# Nanobody substitutions against a GNAT family acetyltransferase

The target was an acetyltransferase (GNAT) family protein from Rhodobacterales.

Target sequence: MTVLTHIPVTPRGYEQAFFTSATLPVLTTERLSVRAPNLDDFEVYASIACSERGKHLGGPKTRAEAWADYAQMCATWVLRGHGIWTVTSDSVPIGFVRIGTEPGDEAHELGFMFTEAGEGHGYAHEASQAALLHARDTLHLPELVSYIHASNTRAIALAERLGAKHRGTLNGNRTYRYWGPRG

Starting nanobody, numbered sequentially: QVQLQESGGGLVQAGESLRLSCAASGGTSSLGRMGWFRQAPGKEREFVASIDLNNGKPYAMDFVKGRFTISRDNSKNTLYLQMNSLKPEDTAVYYCAADRSLDILTDPNEYDYWGQGTQVTVSS

The predicted pose of the binder on its target:
């Protein structure tokens, strides 16, 4: 079975993509690299978003829907100065962390999604902590939250371990706030 | 499990100084904030000051600004409260508290970790 999602990036296209990606922040933790997304990482993203693991991310999504979401989150690096990162362990992609917004949100959101292989090692906490500190200390975001459905107990537990406090409900999801506007 | 131990309390005369210490141990890498609360007899525990453990930025209540300085030892997970120009109304049990949140939290119910307290008594 051959799974081909995109034609190869051209040599000139690769050069441009390389220079653009090199301007994006890279977060280094004890065990992980939190790096700019690339085209090949979409296969890892789709493996999560299109499966049962993606049910709390609005899924399981079709491949076309997953591509639209992934492309949008990559594009916000250009449009907003933040977006999705690929999380790697020993150069192997194991998940994603994201700083972004959706229409209707009242604050910037920290998002996280990991493959099954990336679970059980504390990687989600480690990578998400790095992204959270970047949002506060480099981007100076005045507020950061995660919007989490009450049934998503794993995401709630992670947000709580990252220090979030439950601050009400927005559009059927709980708001877990890492910090908010205050002098 | 995070544990906090205060020290440095005691009896002093008004106008004198004390320095409180709080040593944090046991899984402190996930902490985002440490701070001081105080509780006078018959009163609620009240927020005094806190410090962000990542960027070192302090936050203190107006009633102690200029007199109390919060600081930390980056290498030892130790928090300090330097209390100068002490007044009898500063008499209280002083508690160290910590939490994983990066938010400025002034409500004691929102801090997960607490020390045993150290008595500060300021006499006339």
């Amino acid at each position: 079975m051959t799974v081909l999602t995109h034609i190869p990036v051209t040599p000139r296209g690769y050069e441009q993509a390389f220079f653009t990606s090199a301007t994006l922040p890279v977060l280094t933790t004890e065990r992980l690299s939190v790096r700019a997304p690339n085209l090949d990482d979409f296969e890892v993203y789709a493996s999560i978003a299109c499966s049962e693991r993606g049910k709390h991310l609005g899924g399981p999504k079709t491949r076309a829907e997953a591509w639209a979401d992934y492309a949008q989150m990559c594009a916000t690096w250009v449009l907003r100065g933040h977006g999705i990162w690929t999380v790697t362990s020993d150069s192997v992609p194991i998940g994603f962390v994201r700083i972004g917004t959706e229409p209707g949100d009242e604050a910037h959101e920290l998002g996280f999604m990991f493959t099954e292989a990336g679970e059980g090692h504390g990687y989600a906490h480690e990578a998400s902590q790095a992204a959270l500190l970047h949002a506060r200390d480099t981007l100076h975001l005045p507020e950061l939250v995660s919007y989490i459905h009450a049934s998503n107990t794993r995401a709630i537990a992670l947000a709580e371990r990252l220090g979030a406090k439950h601050r009400g409900t927005l559009n059927g999801n709980r708001t877990y706030r890492y910090w908010g506007p205050r002098g | 499990q995070v544990q906090l131990q205060e020290s440095g309390g005691g009896l002093v005369q008004a106008g004198e100084s004390l320095r409180l210490s709080c040593a944090a141990s046991g899984g402190t890498s996930s902490l985002g904030r440490m701070g001081w609360f105080r509780q006078a007899p018959g009163k609620e525990r009240e927020f005094v000051a806190s410090i962000d453990l990542n960027n070192g930025k302090p936050y203190a209540m107006d009633f102690v600004k200029g007199r109390f300085t919060i600081s930390r030892d980056n290498s030892k997970n130790t928090l300090y409260l330097q209390m100068n120009s002490l007044k009898p109304e500063d008499t209280a049990v002083y508690y160290c508290a910590a939490d994983r949140s990066l938010d400025i939290l002034t409500d004691p119910n929102e801090y997960d970790y607490w020390g045993q307290g150290t008595q500060v008594t300021v006499s006339s």

All structures and binding effects described here are computed predictions, and none was measured.

## The CDR3 contact surface

The first design changed L to I at position 102 of the binder's CDR3, and it ranked better. Leucine had packed against target L133, R136 and W179. Isoleucine kept the latter two and exchanged L133 for L132, although binder D103 lost a backbone hydrogen bond to target Y178. Branching nearer the backbone may have suited this largely hydrophobic patch. This design became the parent sequence.

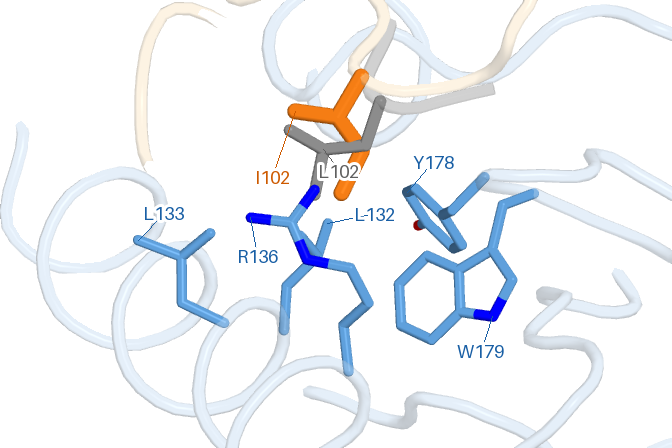
L to I at position 102 near target L132, L133, R136 and W179, with the old side chain gray, the new one orange and target residues blue. Each close-up shows one of several predicted models, with close polar atoms joined by dashes; the text counts only contacts that most of the models share.

Substituting L to N at position 105 and E to V at position 110 gave a far inferior score. Binder L105 had only grazed target K165 and R167, while E110 made a backbone hydrogen bond to K165 and a salt bridge with R167. No reliable binding arrangement emerged. Valine cannot form that salt bridge, though either substitution could have been responsible.

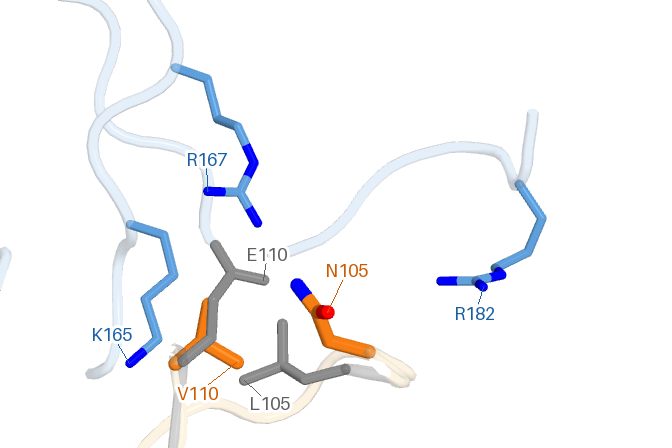
L to N at position 105 and E to V at 110, overlaid on the parent's pose near target K165 and R167.

The next design combined D to Y at position 99, R to L at 100 and S to Y at 101. It ranked far worse. The original residues had supplied, respectively, a salt bridge with target K165, packing against R161 and a hydrogen bond to the backbone of G163. The variant could not be placed confidently, perhaps through lost charge or added bulk.

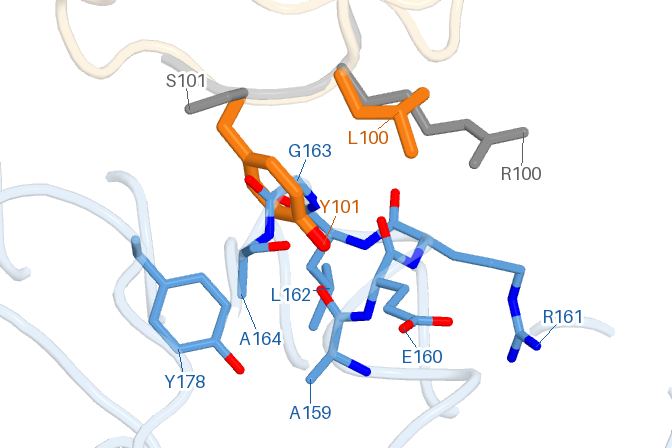
R to L at position 100 and S to Y at 101, superimposed on the parent's pose near target R161 and G163.

## CDR2 and the helix carrying target R136

With N to F at position 54, I to L at 102 and I to T at 104, the design ranked about level with the parent sequence. Binder F54 lay against target L133 as asparagine had, and L102 kept isoleucine's partners. T104 lost a backbone hydrogen bond to target R182, while binder D103 gained bonds to the backbones of target Y178 and G180. Gains and losses may have cancelled.

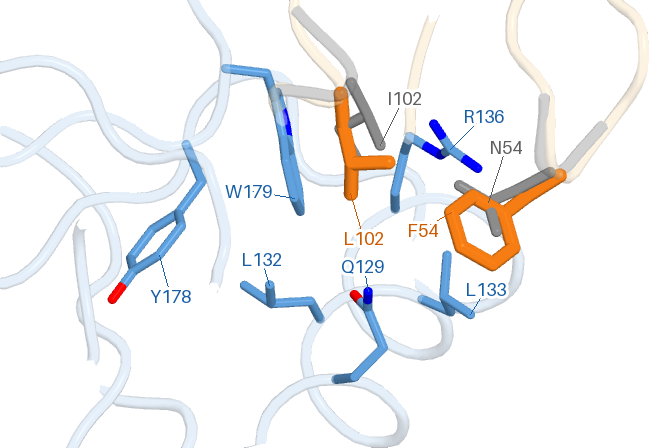
N to F at position 54 and I to L at 102 near target L132, L133, R136 and W179.

A lone substitution, D to Q at position 52, was far inferior by the score. Binder D52 had formed a salt bridge with target R136, and the glutamine variant had no dependable pose. Glutamine apparently offered nothing to replace that charge pairing.

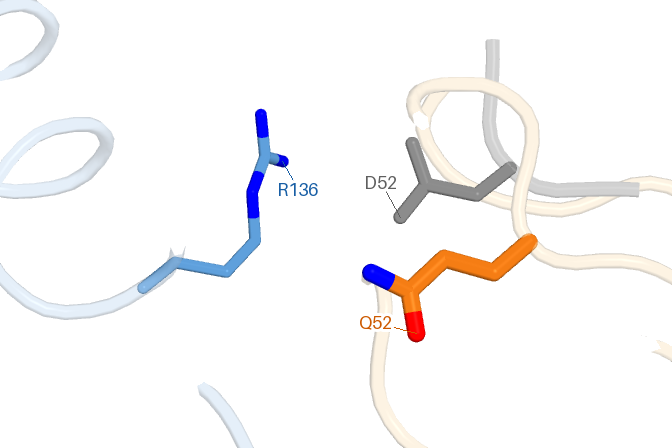
D to Q at position 52 beside target R136.

## Around binder positions 100 to 103

Changing R to T at position 100 together with S to G at 101 ranked far worse. These residues had rested against target R161 and G163, and without them the complex became uncertain. Glycine has no hydroxyl and may also have loosened the loop.

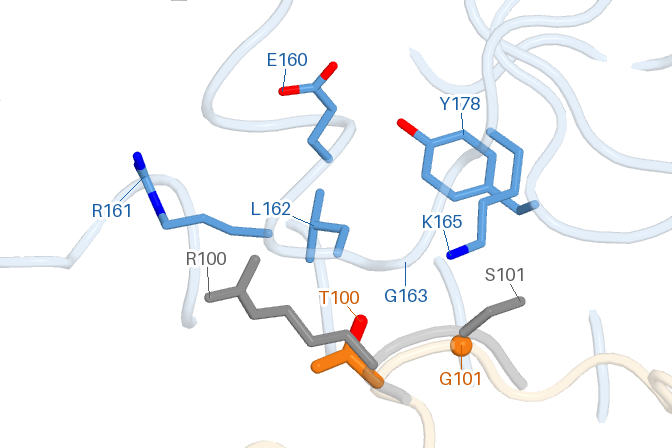
R to T at position 100 and S to G at 101 near target R161 and G163.

On its own, R to T at position 100 ranked worse, though less severely. Arginine had packed against target R161, whereas threonine only brushed the stretch from E160 to G163. The comparison suggested that glycine had added to the previous design's decline.

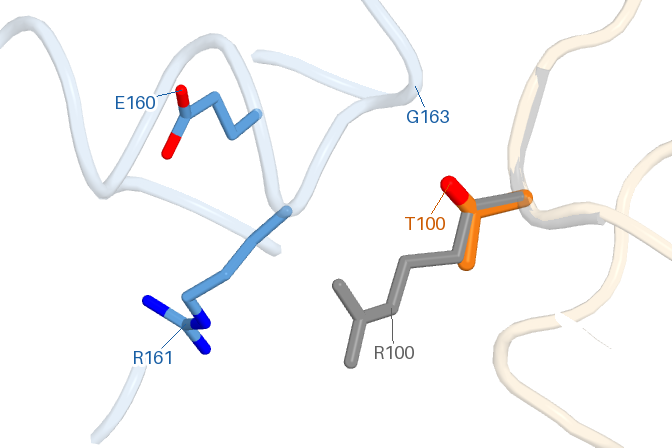
R to T at position 100 near target E160, R161 and G163.

A design carrying S to V at position 101 and I to T at 102 was far inferior to the parent sequence. Valine removed the hydroxyl beside target G163, and threonine introduced one where isoleucine had met target L132 and W179. Either mismatch might explain why no convincing pose was found.

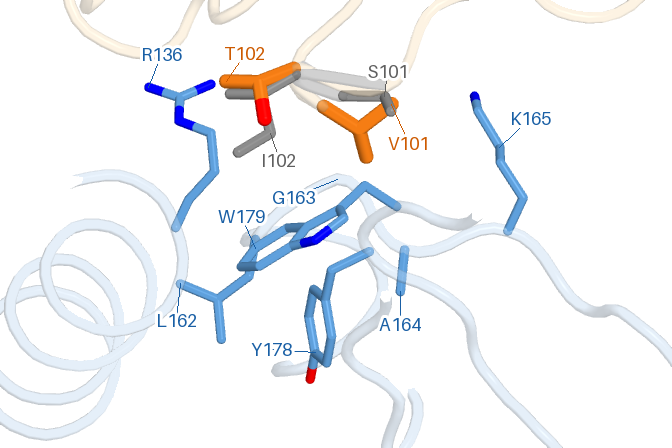
S to V at position 101 and I to T at 102, laid over the parent's pose near target G163, R136 and W179.

The score was essentially unchanged by N to Q at position 55 in CDR2 with S to T at 101. Binder N55 had scarcely reached target R136 and D137, but the longer glutamine packed against D137 and hydrogen-bonded to it. T101 gave up the bond to target G163, and binder R33 came close to the similarly charged target R136, possibly offsetting the gain.

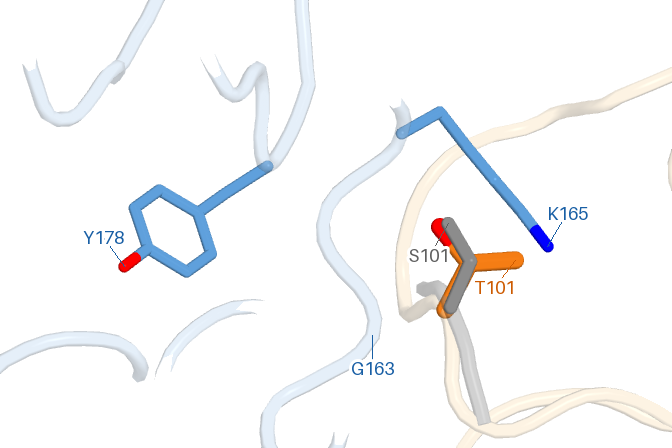
S to T at position 101 near target G163, K165 and Y178.

Pairing I to E at position 102 with D to M at 103 ranked far worse. Both original residues had packed against target W179, and the variant's placement was unreliable. A charge in the hydrophobic patch was probably costly, but losing the aspartate could also have mattered.

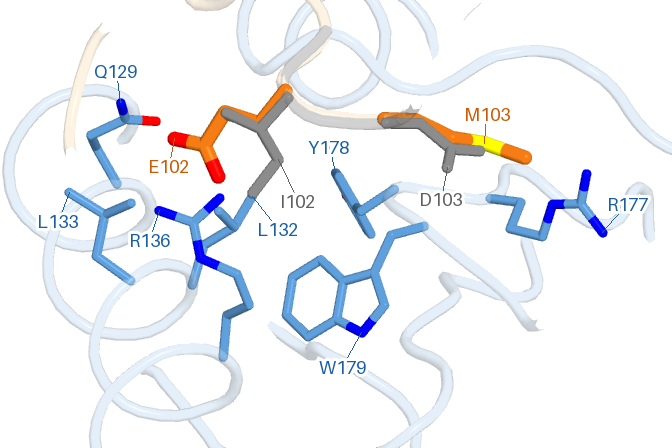
I to E at position 102 and D to M at 103, overlaid on the parent's pose near target L132, R136 and W179.

## The flanking loops and the center of CDR3

The design with G to F at position 32 in CDR1 and I to V at 102 ranked worse. Glycine had made no lasting contact, while phenylalanine reached target Q129 and L133. Valine kept isoleucine's partners, but binder S101 lost its hydrogen bond to target G163. The smaller valine may have filled the patch less well, or the new ring may have shifted the binder.

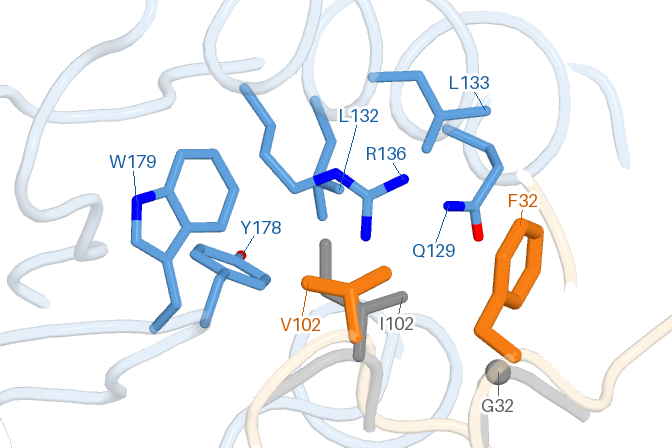
G to F at position 32 and I to V at 102 near target Q129, L132, L133 and W179.

S to T at position 101, this time with L to D at 105, was far inferior by the score. The parent's contacts with target G163, K165 and R167 gave way to an unresolved pose. Since T101 had been tolerated earlier, suspicion fell on binder D105, despite the positive target residues nearby.

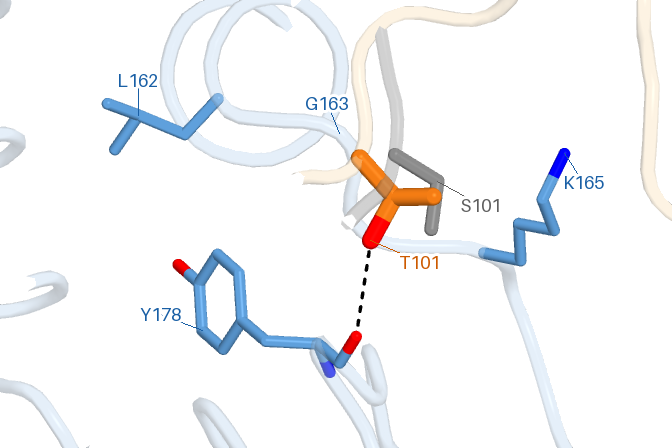
S to T at position 101 near target L162, G163, K165 and Y178.

Substituting D to Y at position 52 and T to M at 106 left the ranking about the same. Tyrosine replaced the salt bridge with packing against target R136 and D137, and both it and binder N54 hydrogen-bonded to D137. Binder R33 again approached target R136, and M106 lost threonine's faint contact with target R182. The salt bridge therefore seemed replaceable when other contacts compensated.

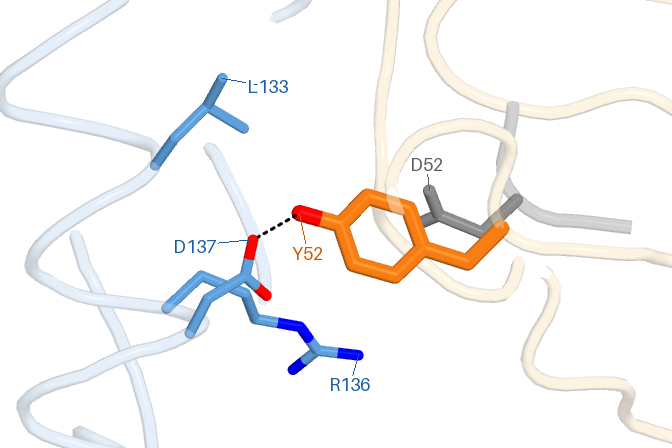
D to Y at position 52 near target L133, R136 and D137.

S to P at position 101 ranked far worse. Serine had hydrogen-bonded to the backbone of target G163, and the proline variant settled into no trustworthy pose. Threonine had lost that bond without such a penalty, so proline's rigid backbone was the likelier cause.

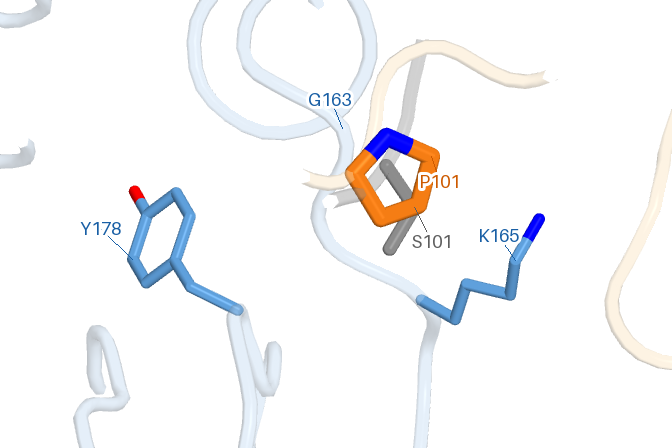
S to P at position 101 near target G163, K165 and Y178.

Combining R to N at position 100, S to T at 101 and E to D at 110 gave a design superior by the score. Asparagine kept the packing against target R161 and added hydrogen bonds to the backbones of E160 and R161, while T101 only skimmed target G163 and Y178. D110 preserved glutamate's bonds to target K165 and R167, and binder I102 gained a backbone hydrogen bond to target R136. The asparagine's bonds were a plausible reason, but no substitution was isolated. All three entered the parent sequence.

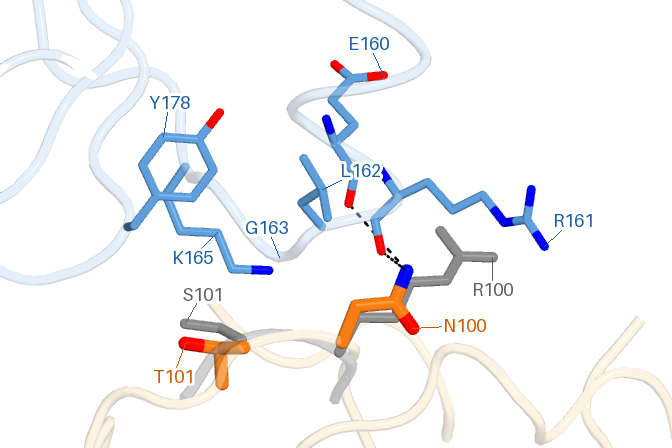
R to N at position 100 and S to T at 101 near target E160, R161, G163 and Y178.

Against this parent, D to I at position 103 ranked far worse. Isoleucine packed against target W179 just as aspartate had. At target K165, binder L105 lost its packing and binder D112 gained a salt bridge. These shifts did not clearly explain so large a drop.

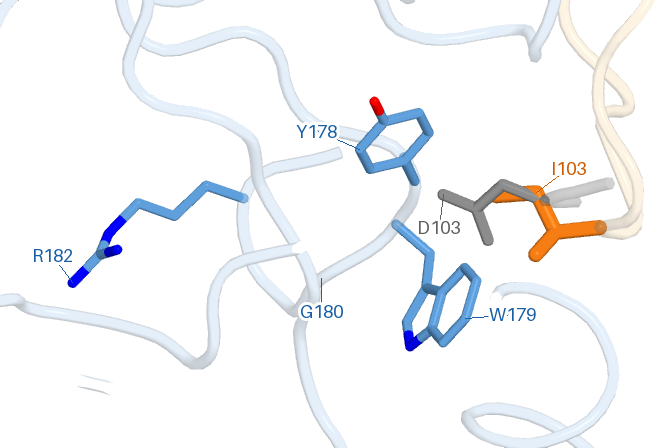
D to I at position 103 near target Y178, W179 and R182.

## CDR1 and CDR2 against the target helices

With S to D at position 30 and N to Y at 54, the design ranked better. Serine had made only glancing contact with target H125 and R161, whereas aspartate packed against R161 and formed a salt bridge with it. Tyrosine extended position 54's packing from target L133 to Q129 as well, while binder N100 lost its bond to target E160. Both the charge pair and the broader packing may have helped, and both substitutions were carried forward.

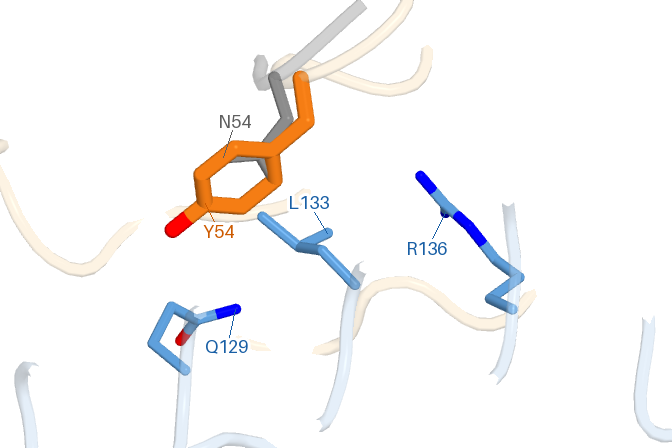
N to Y at position 54 near target Q129, L133 and R136.

Y to G at position 54 was inferior to the updated parent sequence. Tyrosine's packing against target Q129 and L133 vanished, and binder I102 also lost contact with L133. Binder R33 no longer sat near target R136, but any relief from repulsion was apparently insufficient. This suggested that the ring contributed useful packing.

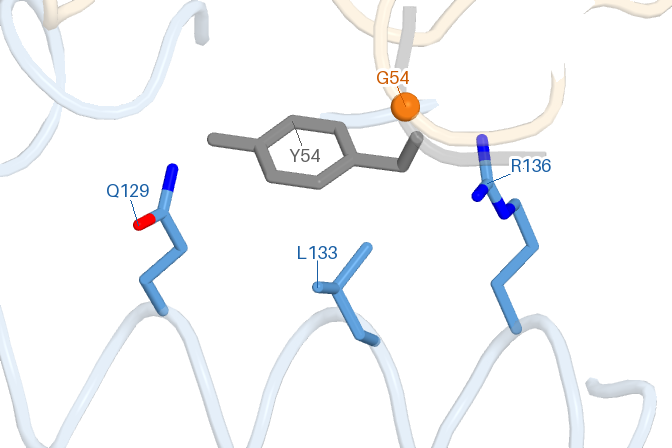
Y to G at position 54 near target Q129, L133 and R136.

## The interface as a whole

The best design carried D30, Y54, N100, T101, I102 and D110. It ranked far better than the starting nanobody, and its interface was predicted with confidence.

Final sequence: QVQLQESGGGLVQAGESLRLSCAASGGTSDLGRMGWFRQAPGKEREFVASIDLYNGKPYAMDFVKGRFTISRDNSKNTLYLQMNSLKPEDTAVYYCAADNTIDILTDPNDYDYWGQGTQVTVSS

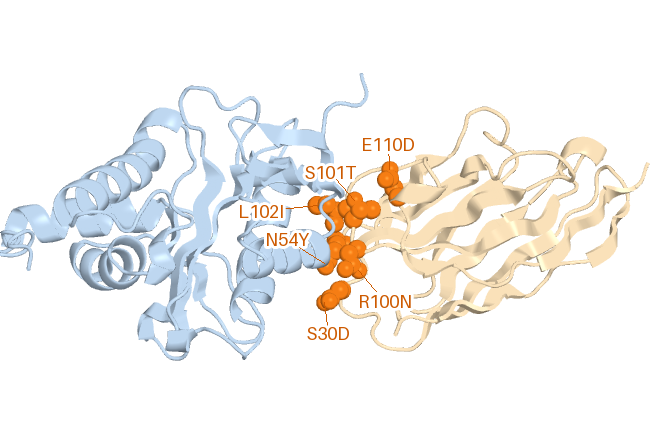
The final complex, with the target pale blue, the binder pale orange and side chains that differ from the start as orange spheres.

The predictions favored a hydrophobic residue at binder position 102, best isoleucine, against target L132, L133, R136 and W179, with tyrosine at 54 covering target Q129 and L133. Around this core, binder acids met positive target residues: D30 with R161, D52 with R136, D99 with K165 and D110 with R167. The preferred design also had asparagine at 100 bonding to the target backbone and a small hydroxyl side chain at 101. It retained D103 against target W179, I104 against R182 and L105 against K165.

The computed rankings argued against glutamine at binder position 52, glycine at 54, threonine at 100, proline at 101 and isoleucine at 103. On weaker evidence from combined substitutions, they also disfavored polar residues at 102 or 105, glycine, valine or tyrosine at 101, and removing the acid at 99 or 110.